# Designing a minibinder against a WSCI-like inhibitor

The target is a subtilisin-chymotrypsin inhibitor WSCI-like protein from Dioscorea, or possibly one domain of it.

Target sequence: MKQFSEGNSPRMSICQACGRERQCAYSERKEWPELLGVDALEAKATIERTNKWVEVILMPCYSLDASATMNCCCNRVFLFVTDLKNGKVCKVPVVG

The site spans several strands, including E55 to P60 and the aromatic F78 and F80, a helix bearing Y62 and S63, and neighbouring loops that include S13, L84 and K85.

The starting binder has 93 residues: GEKEKLINELFKIIVSAMENKIDELKKFLDKLSEDESLSKKKKDFAFQLKHFIEMVERKGKENFEENLKAILPRKEGEELETILSLLKKKFGQ

In silico complex, binder last:
Amino acid sequence: MKQFSEGNSPRMSICQACGRERQCAYSERKEWPELLGVDALEAKATIERTNKWVEVILMPCYSLDASATMNCCCNRVFLFVTDLKNGKVCKVPVVG
Amino acid sequence: GEKEKLINELFKIIVSAMENKIDELKKFLDKLSEDESLSKKKKDFAFQLKHFIEMVERKGKENFEENLKAILPRKEGEELETILSLLKKKFGQ
């Protein structure tokens, strides 16, 4: 008998490593070029609505040069904004 | 390196606080994120760290170190040094 609670698995909290060439195995969109310059909260909501697999992590724009992470996560989007509380998107959001 | 030592110290404080002081830690970080005596970068780091702790509460501590490193500046650790010093004063020692 299938358990309805099976969908509550906590595996979404673990970095789902990207494959070679930054491939992720799901079909949901992974890039949001239209969100450049959009309000941070609106952009976050759009990302979450259009990709159910990701958690959005807000980053300040001045950290772009220093923001290179050594890993790639298919369940993560860094959202770079001009201000963490009420800023605008300064880099095209992508899964990674 | 020196930065990695500071990261380890921050990690120890956070893990220790998660036992029974996590709400106090979050409140203190929230206060620092609004403290106008701190530079914007230091306030932003406090805000990010609070948000990071909230994510750990929801998602568990797997990849804690990787995700913590993602919010740190690569070139300079002034924000890390300042916030760590304030956390040590409040929760450590």

Every structure and effect here is computed, and none rests on binding measurements. Mutations always refer to the binder, and each variant is compared with the parent sequence, the best design up to that point.

## 1. Q48N

Problem: Should Q48N go into the affinity-maturation round?

Solution: No; it seems to undermine predicted binding severely. Q48, in binder helix 3, rests against target L84. Asparagine keeps the amide but is one carbon shorter, so it may fall short. No reliable complex emerges to test that idea.

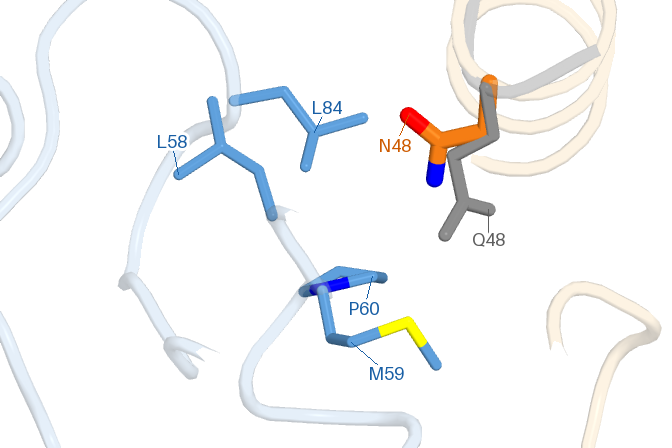
Q48N overlaid on the parent pose near target L58, M59, P60 and L84, with the old side chain gray, the new orange and target residues blue. Here and below, any dashes link polar atoms that lie close in one sampled model; only those that persist from model to model count as bonds in the text.

## 2. M55H and P73M

Problem: Do M55H and P73M compromise recognition of the target?

Solution: Yes, predicted recognition is badly compromised. M55 in helix 3 lies against target E55, while P73 in helix 4 has no lasting partner. The variant finds no convincing placement, and either mutation could be responsible.

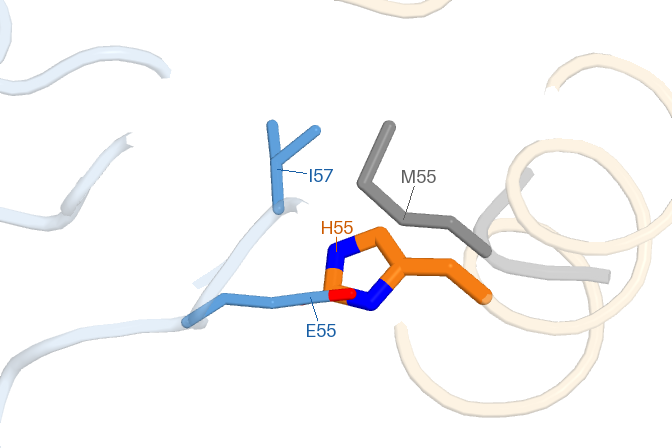
M55H overlaid on the parent pose beside target E55 and I57.

## 3. F47Q

Problem: Does F47Q weaken or strengthen association with the target?

Solution: It greatly weakens the modelled association, leaving no dependable pose. The ring of F47 in helix 3 covers target L84 and K85. Polar glutamine is probably a poor substitute against leucine and the hydrocarbon stem of lysine.

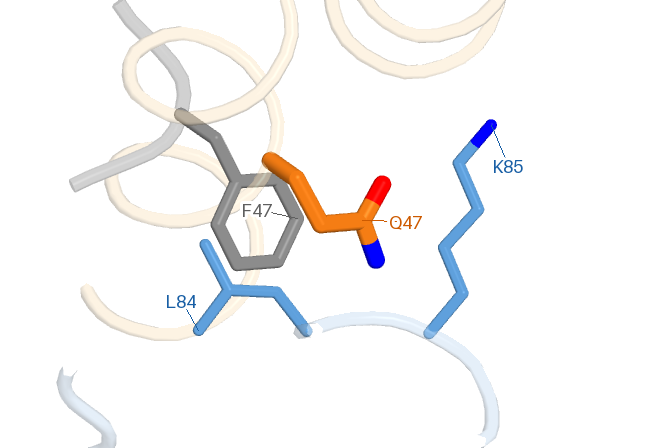
F47Q beside target L84 and K85.

## 4. F47H, R58D and E62D

Problem: If you tried F47H, R58D and E62D, what outcome for binding would you anticipate?

Solution: A steep predicted decline, with docking left uncertain. Histidine offers target L84 and K85 a more polar ring, R58D turns the salt-bridge partner of target E55 into a like charge, and E62D shortens a loop residue touching target I14. Their separate costs are unknown.

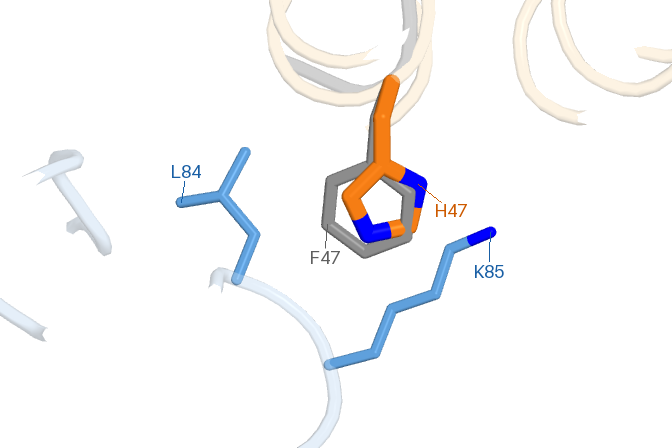
F47H overlaid on the parent pose beside target L84 and K85.

## 5. N63D and K69E

Problem: Should N63D and K69E go into the affinity-maturation round?

Solution: Yes; they seem to boost predicted binding, and both enter the parent sequence. Loop residue N63 only grazes target S13, I14 and C15, whereas D63 hydrogen-bonds to S13 and nestles against I14. A carboxylate is a good acceptor, which may explain the gain. Position 69 makes no stable contact either way, though its charge reversal could contribute.

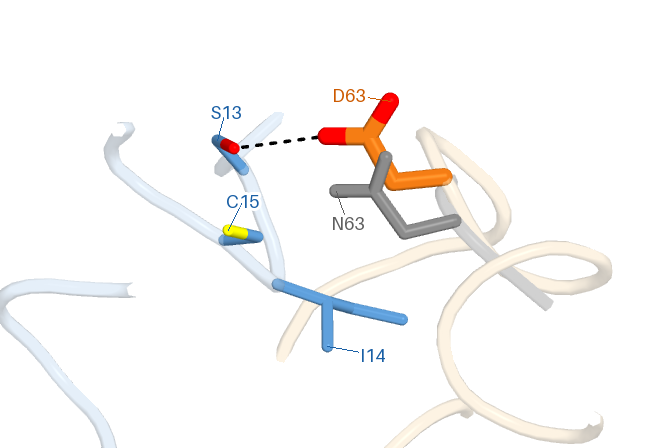
N63D beside target S13, I14 and C15.

## 6. M55Q

Problem: Does M55Q compromise recognition of the target?

Solution: Yes, predicted recognition suffers. Methionine now touches target I14, E55 and I57; glutamine keeps only E55, adding a hydrogen bond to it. Binder R58 loses its salt bridge to that glutamate, and binder E66 its hydrogen bond to target N71. In this setting, the losses apparently outweigh the new bond.

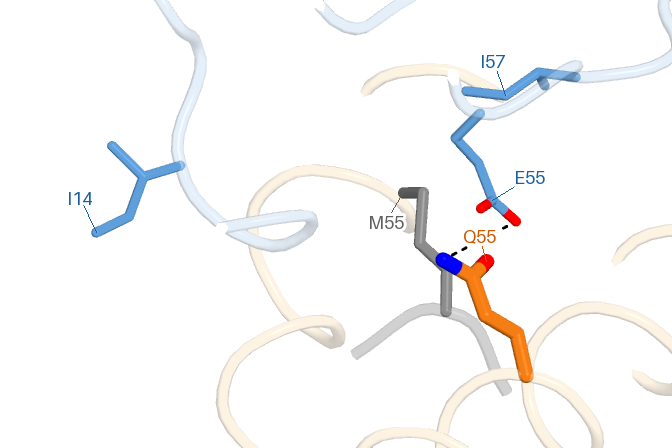
M55Q beside target I14, E55 and I57.

## 7. M55Q and D63N

Problem: Do M55Q and D63N weaken or strengthen the association?

Solution: They weaken it in the model. The binder shifts, and Q55 hydrogen-bonds to the target V56 backbone while giving up methionine's contacts with I14 and I57. N63 loses aspartate's bond to target S13, and binder E66 again releases target N71. Restoring asparagine does not rescue Q55.

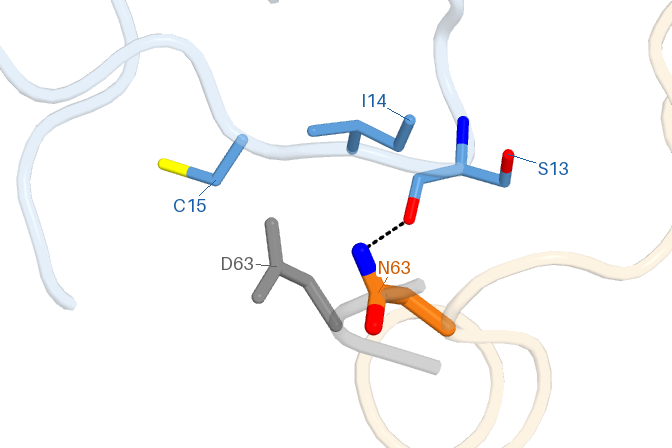
D63N beside target S13, I14 and C15.

## 8. S33V and F47W

Problem: What outcome for binding would you anticipate from S33V and F47W?

Solution: A large predicted decline. Tryptophan keeps target L84 and K85 and also reaches L58, but the binder moves. In helix 2, V33 only brushes target K85, where S33 made a backbone hydrogen bond. The bulkier ring may displace the binder, although valine could be the cause.

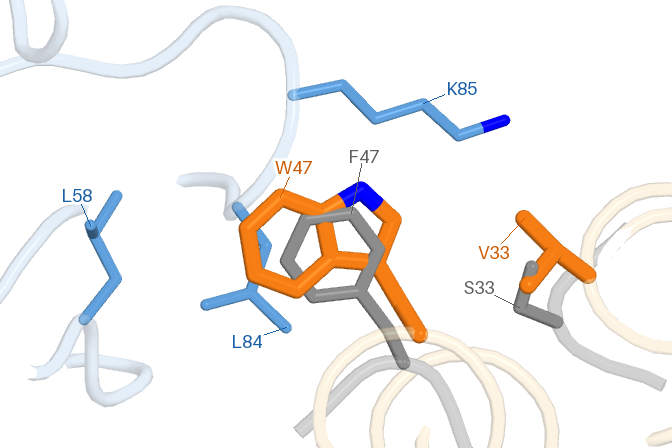
F47W and S33V near target L58, L84 and K85.

## 9. Q48V, P73F and R74F

Problem: Should Q48V, P73F and R74F go into the affinity-maturation round?

Solution: Yes; they seem to improve predicted binding, and all three join the parent sequence. V48 gives up a hydrogen bond to the target L58 backbone but adds M59 to its L84 contact. F73 spreads over target M59, P60, Y62 and S63, where proline had no regular partner. F74 loses arginine's contact with target A66 and finds no stable replacement. Burying more nonpolar surface plausibly helps, but the credit belongs to the group.

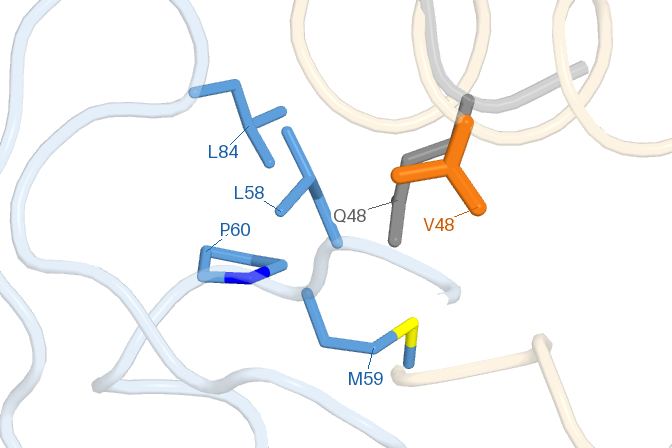
Q48V beside target L58, M59, P60 and L84.

## 10. V48Q, D63N and F73P

Problem: Do V48Q, D63N and F73P compromise recognition?

Solution: Yes, computed recognition declines. Q48 regains the target L58 backbone but leaves M59 and L84. N63 loses the bond aspartate now makes to the target C15 backbone, and P73 retains only M59 from phenylalanine's patch. At least one of the replaced residues therefore seems useful.

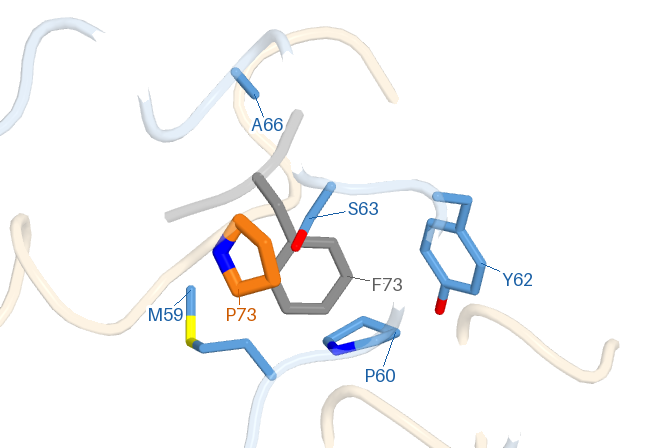
F73P near target M59, P60, Y62, S63 and A66.

## 11. K41H and N67I

Problem: Do K41H and N67I weaken or strengthen the association?

Solution: They sharply weaken the predicted association. Histidine preserves lysine's contact with target Y62, but I67 in helix 4 loses asparagine's contact with target I14. The binder repositions, and its F73 leaves target P60 and Y62. The contacts do not reveal which mutation drives this.

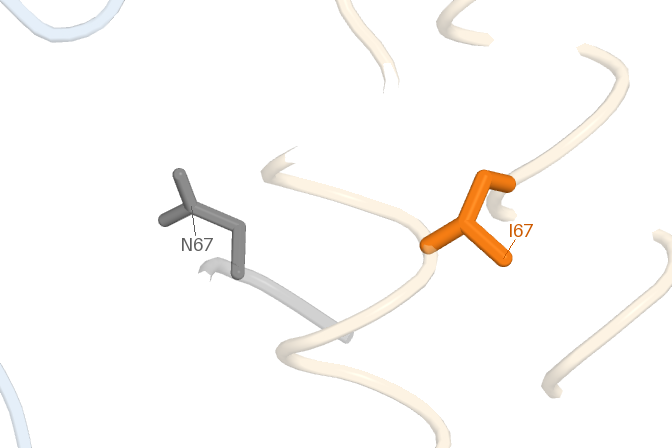
N67I, with the old binder overlaid on the new pose and no target residue near enough to draw.

## 12. G60H and F73M

Problem: If you tried G60H and F73M, what would you anticipate for binding?

Solution: A large decline in the prediction. M73 leaves target P60 and Y62, keeps M59 and S63, and adds A66, S67, M70, F78 and F80, so wider contact is no guarantee. Binder V48 loses target L84. Loop position 60 hardly meets the target either way, but replacing flexible glycine could strain the binder.

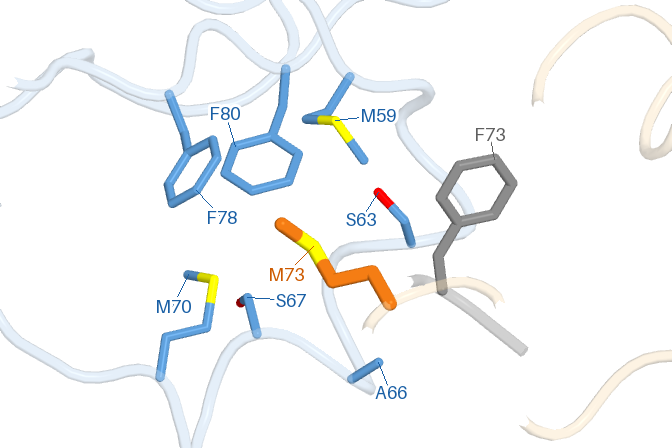
F73M among target M59, S63, A66, S67, M70, F78 and F80.

## 13. M55Q

Problem: Should M55Q go into the affinity-maturation round on the current parent sequence?

Solution: Yes; here it seems to boost predicted binding, and it is carried forward. Q55 exchanges methionine's contacts with target E55 and I57 for a hydrogen bond to the V56 backbone. As the binder shifts, its R58 loses the salt bridge, but its E66 gains target C15 and N71, and its N67 reaches I57. The V56 bond also appeared in variant 7, so the benefit probably depends on the residues since added at 48, 73 and 74.

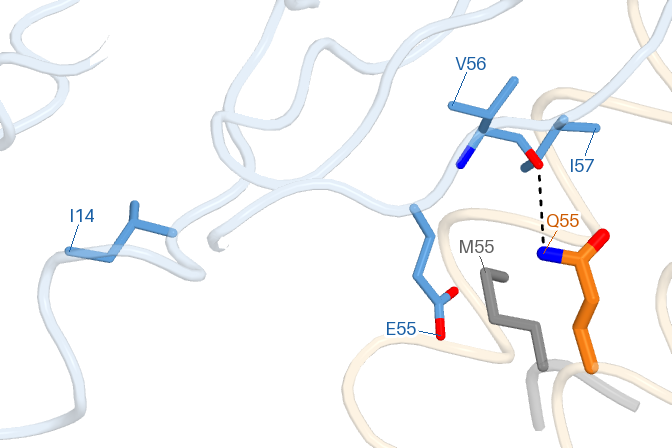
M55Q beside target I14, E55, V56 and I57.

## 14. I71Y

Problem: Does I71Y compromise recognition?

Solution: Yes, modelled recognition is heavily compromised. Both side chains, in helix 4, touch target I57 and F78, but tyrosine may be too large. The binder moves, separating its Q55 from target V56, N67 from I57 and A70 from F78. A restored salt bridge to target E55 does not compensate.

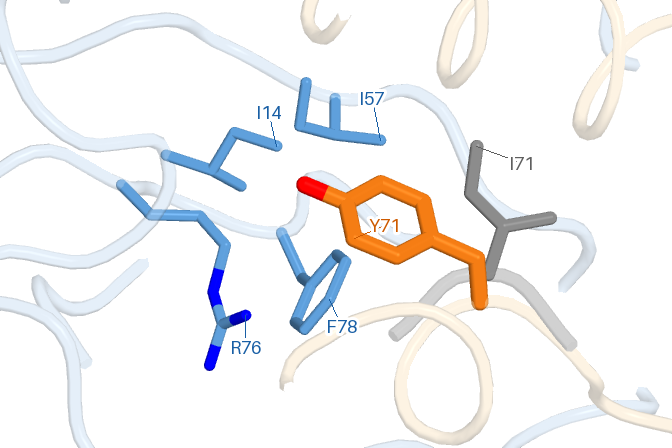
I71Y near target I14, I57, R76 and F78.

## 15. V48I

Problem: Does V48I weaken or strengthen the association?

Solution: Neither, by prediction, so valine stays. Isoleucine keeps target M59 and L84 and adds P60. The patch appears to tolerate an extra carbon without rewarding it.

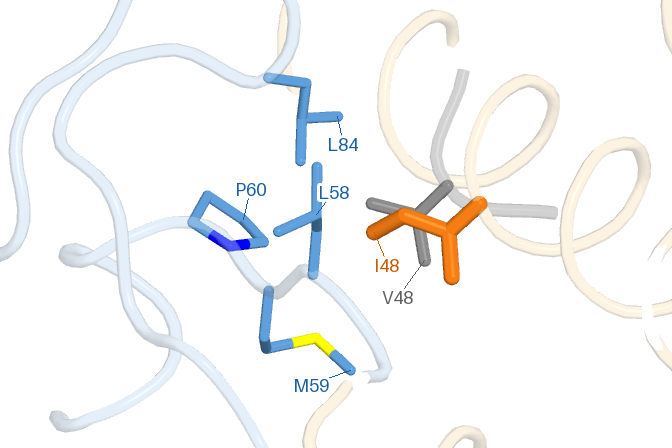
V48I beside target L58, M59, P60 and L84.

## 16. K59H and A70K

Problem: What would you anticipate for binding with K59H and A70K?

Solution: A steep predicted decline, with no trustworthy complex. In the parent sequence, K59 leans on target E55 and A70 on target F78. Histidine largely removes a positive charge beside an acid, while lysine puts a long, charged chain where a methyl group sat. Either could be disruptive.

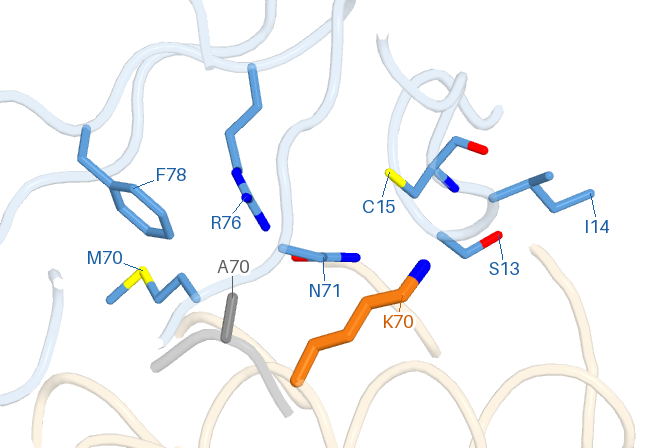
A70K near target C15, M70, N71, R76 and F78.

## 17. D63E and E66L

Problem: Should D63E and E66L go into the affinity-maturation round?

Solution: No; they seem to undermine predicted binding badly. D63 now touches target C15 and hydrogen-bonds to N75, while the longer E63 only meets I14. L66 loses glutamate's packing on target C15 and its backbone bond with N71. The binder shifts, pulling its F74 off target F78 and F80. This corner may need closely fitted polar residues.

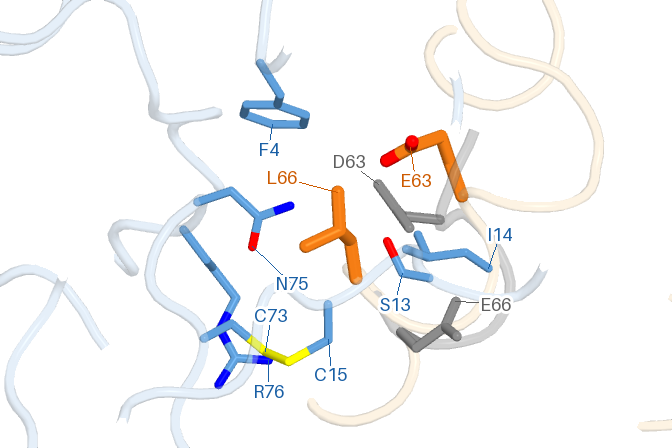
E66L and D63E near target I14, C15, N75 and R76.

## 18. K3E, E62S and F74A

Problem: Do K3E, E62S and F74A compromise recognition?

Solution: Yes, predicted recognition falls sharply, and the binder shifts. K3 and E62 have only glancing contacts to lose. F74, however, now sits among target M59, S63, F78 and F80, and alanine scarcely reaches M59 and L64. Removing the ring is the likeliest cause, though it is not tested alone.

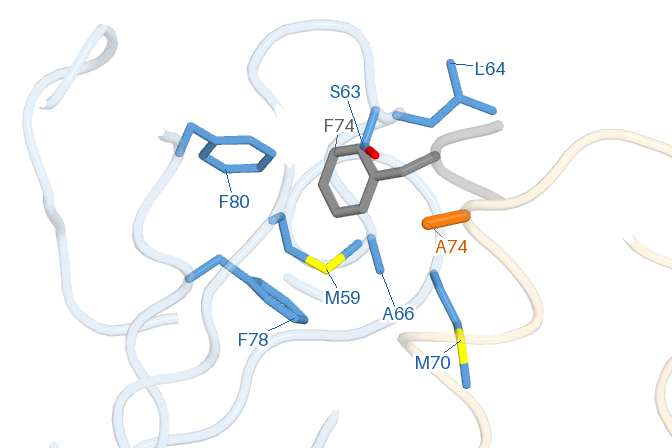
F74A near target M59, S63, L64, F78 and F80.

## What this target wants

The best design is variant 13, which carries Q48V, M55Q, N63D, K69E, P73F and R74F. It is predicted to bind far better than the start, through a confidently modelled interface.

Final sequence: GEKEKLINELFKIIVSAMENKIDELKKFLDKLSEDESLSKKKKDFAFVLKHFIEQVERKGKEDFEENLEAILFFKEGEELETILSLLKKKFGQ

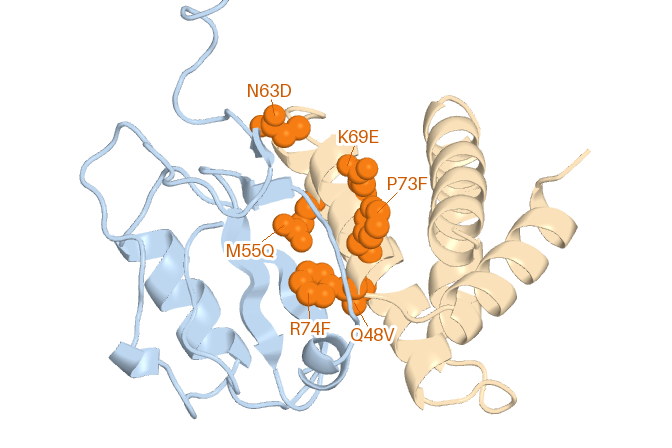
The final complex, with the target pale blue, the binder pale orange and side chains differing from the start as orange spheres.

The predictions favor a nonpolar centre. Binder F47 covers target L84 and K85, valine or isoleucine at 48 meets M59 and L84, and compact A70 and I71 sit against F78. Phenylalanines at 73 and 74, introduced together, end up on target M70 and the M59/F78/F80 patch, respectively.

Around this centre they favor polar partners. Binder E34 and K40 form salt bridges with target K85 and D83, and D44 hydrogen-bonds to Y62, although none is varied here. Binder D63, E66, N67 and E69 engage target C15, N71, N75 and R76. Glutamine at 55 bonds to the target V56 backbone, but helps only in the later, more hydrophobic background.

The predictions argue against glutamine at 47, asparagine at 48 and tyrosine at 71, each tested alone. Combined mutations also suggest caution about other replacements for F47, crowding position 70, shrinking F74 or altering D63 and E66. Extra contacts at one position can accompany losses elsewhere, so judge each mutation across the whole interface.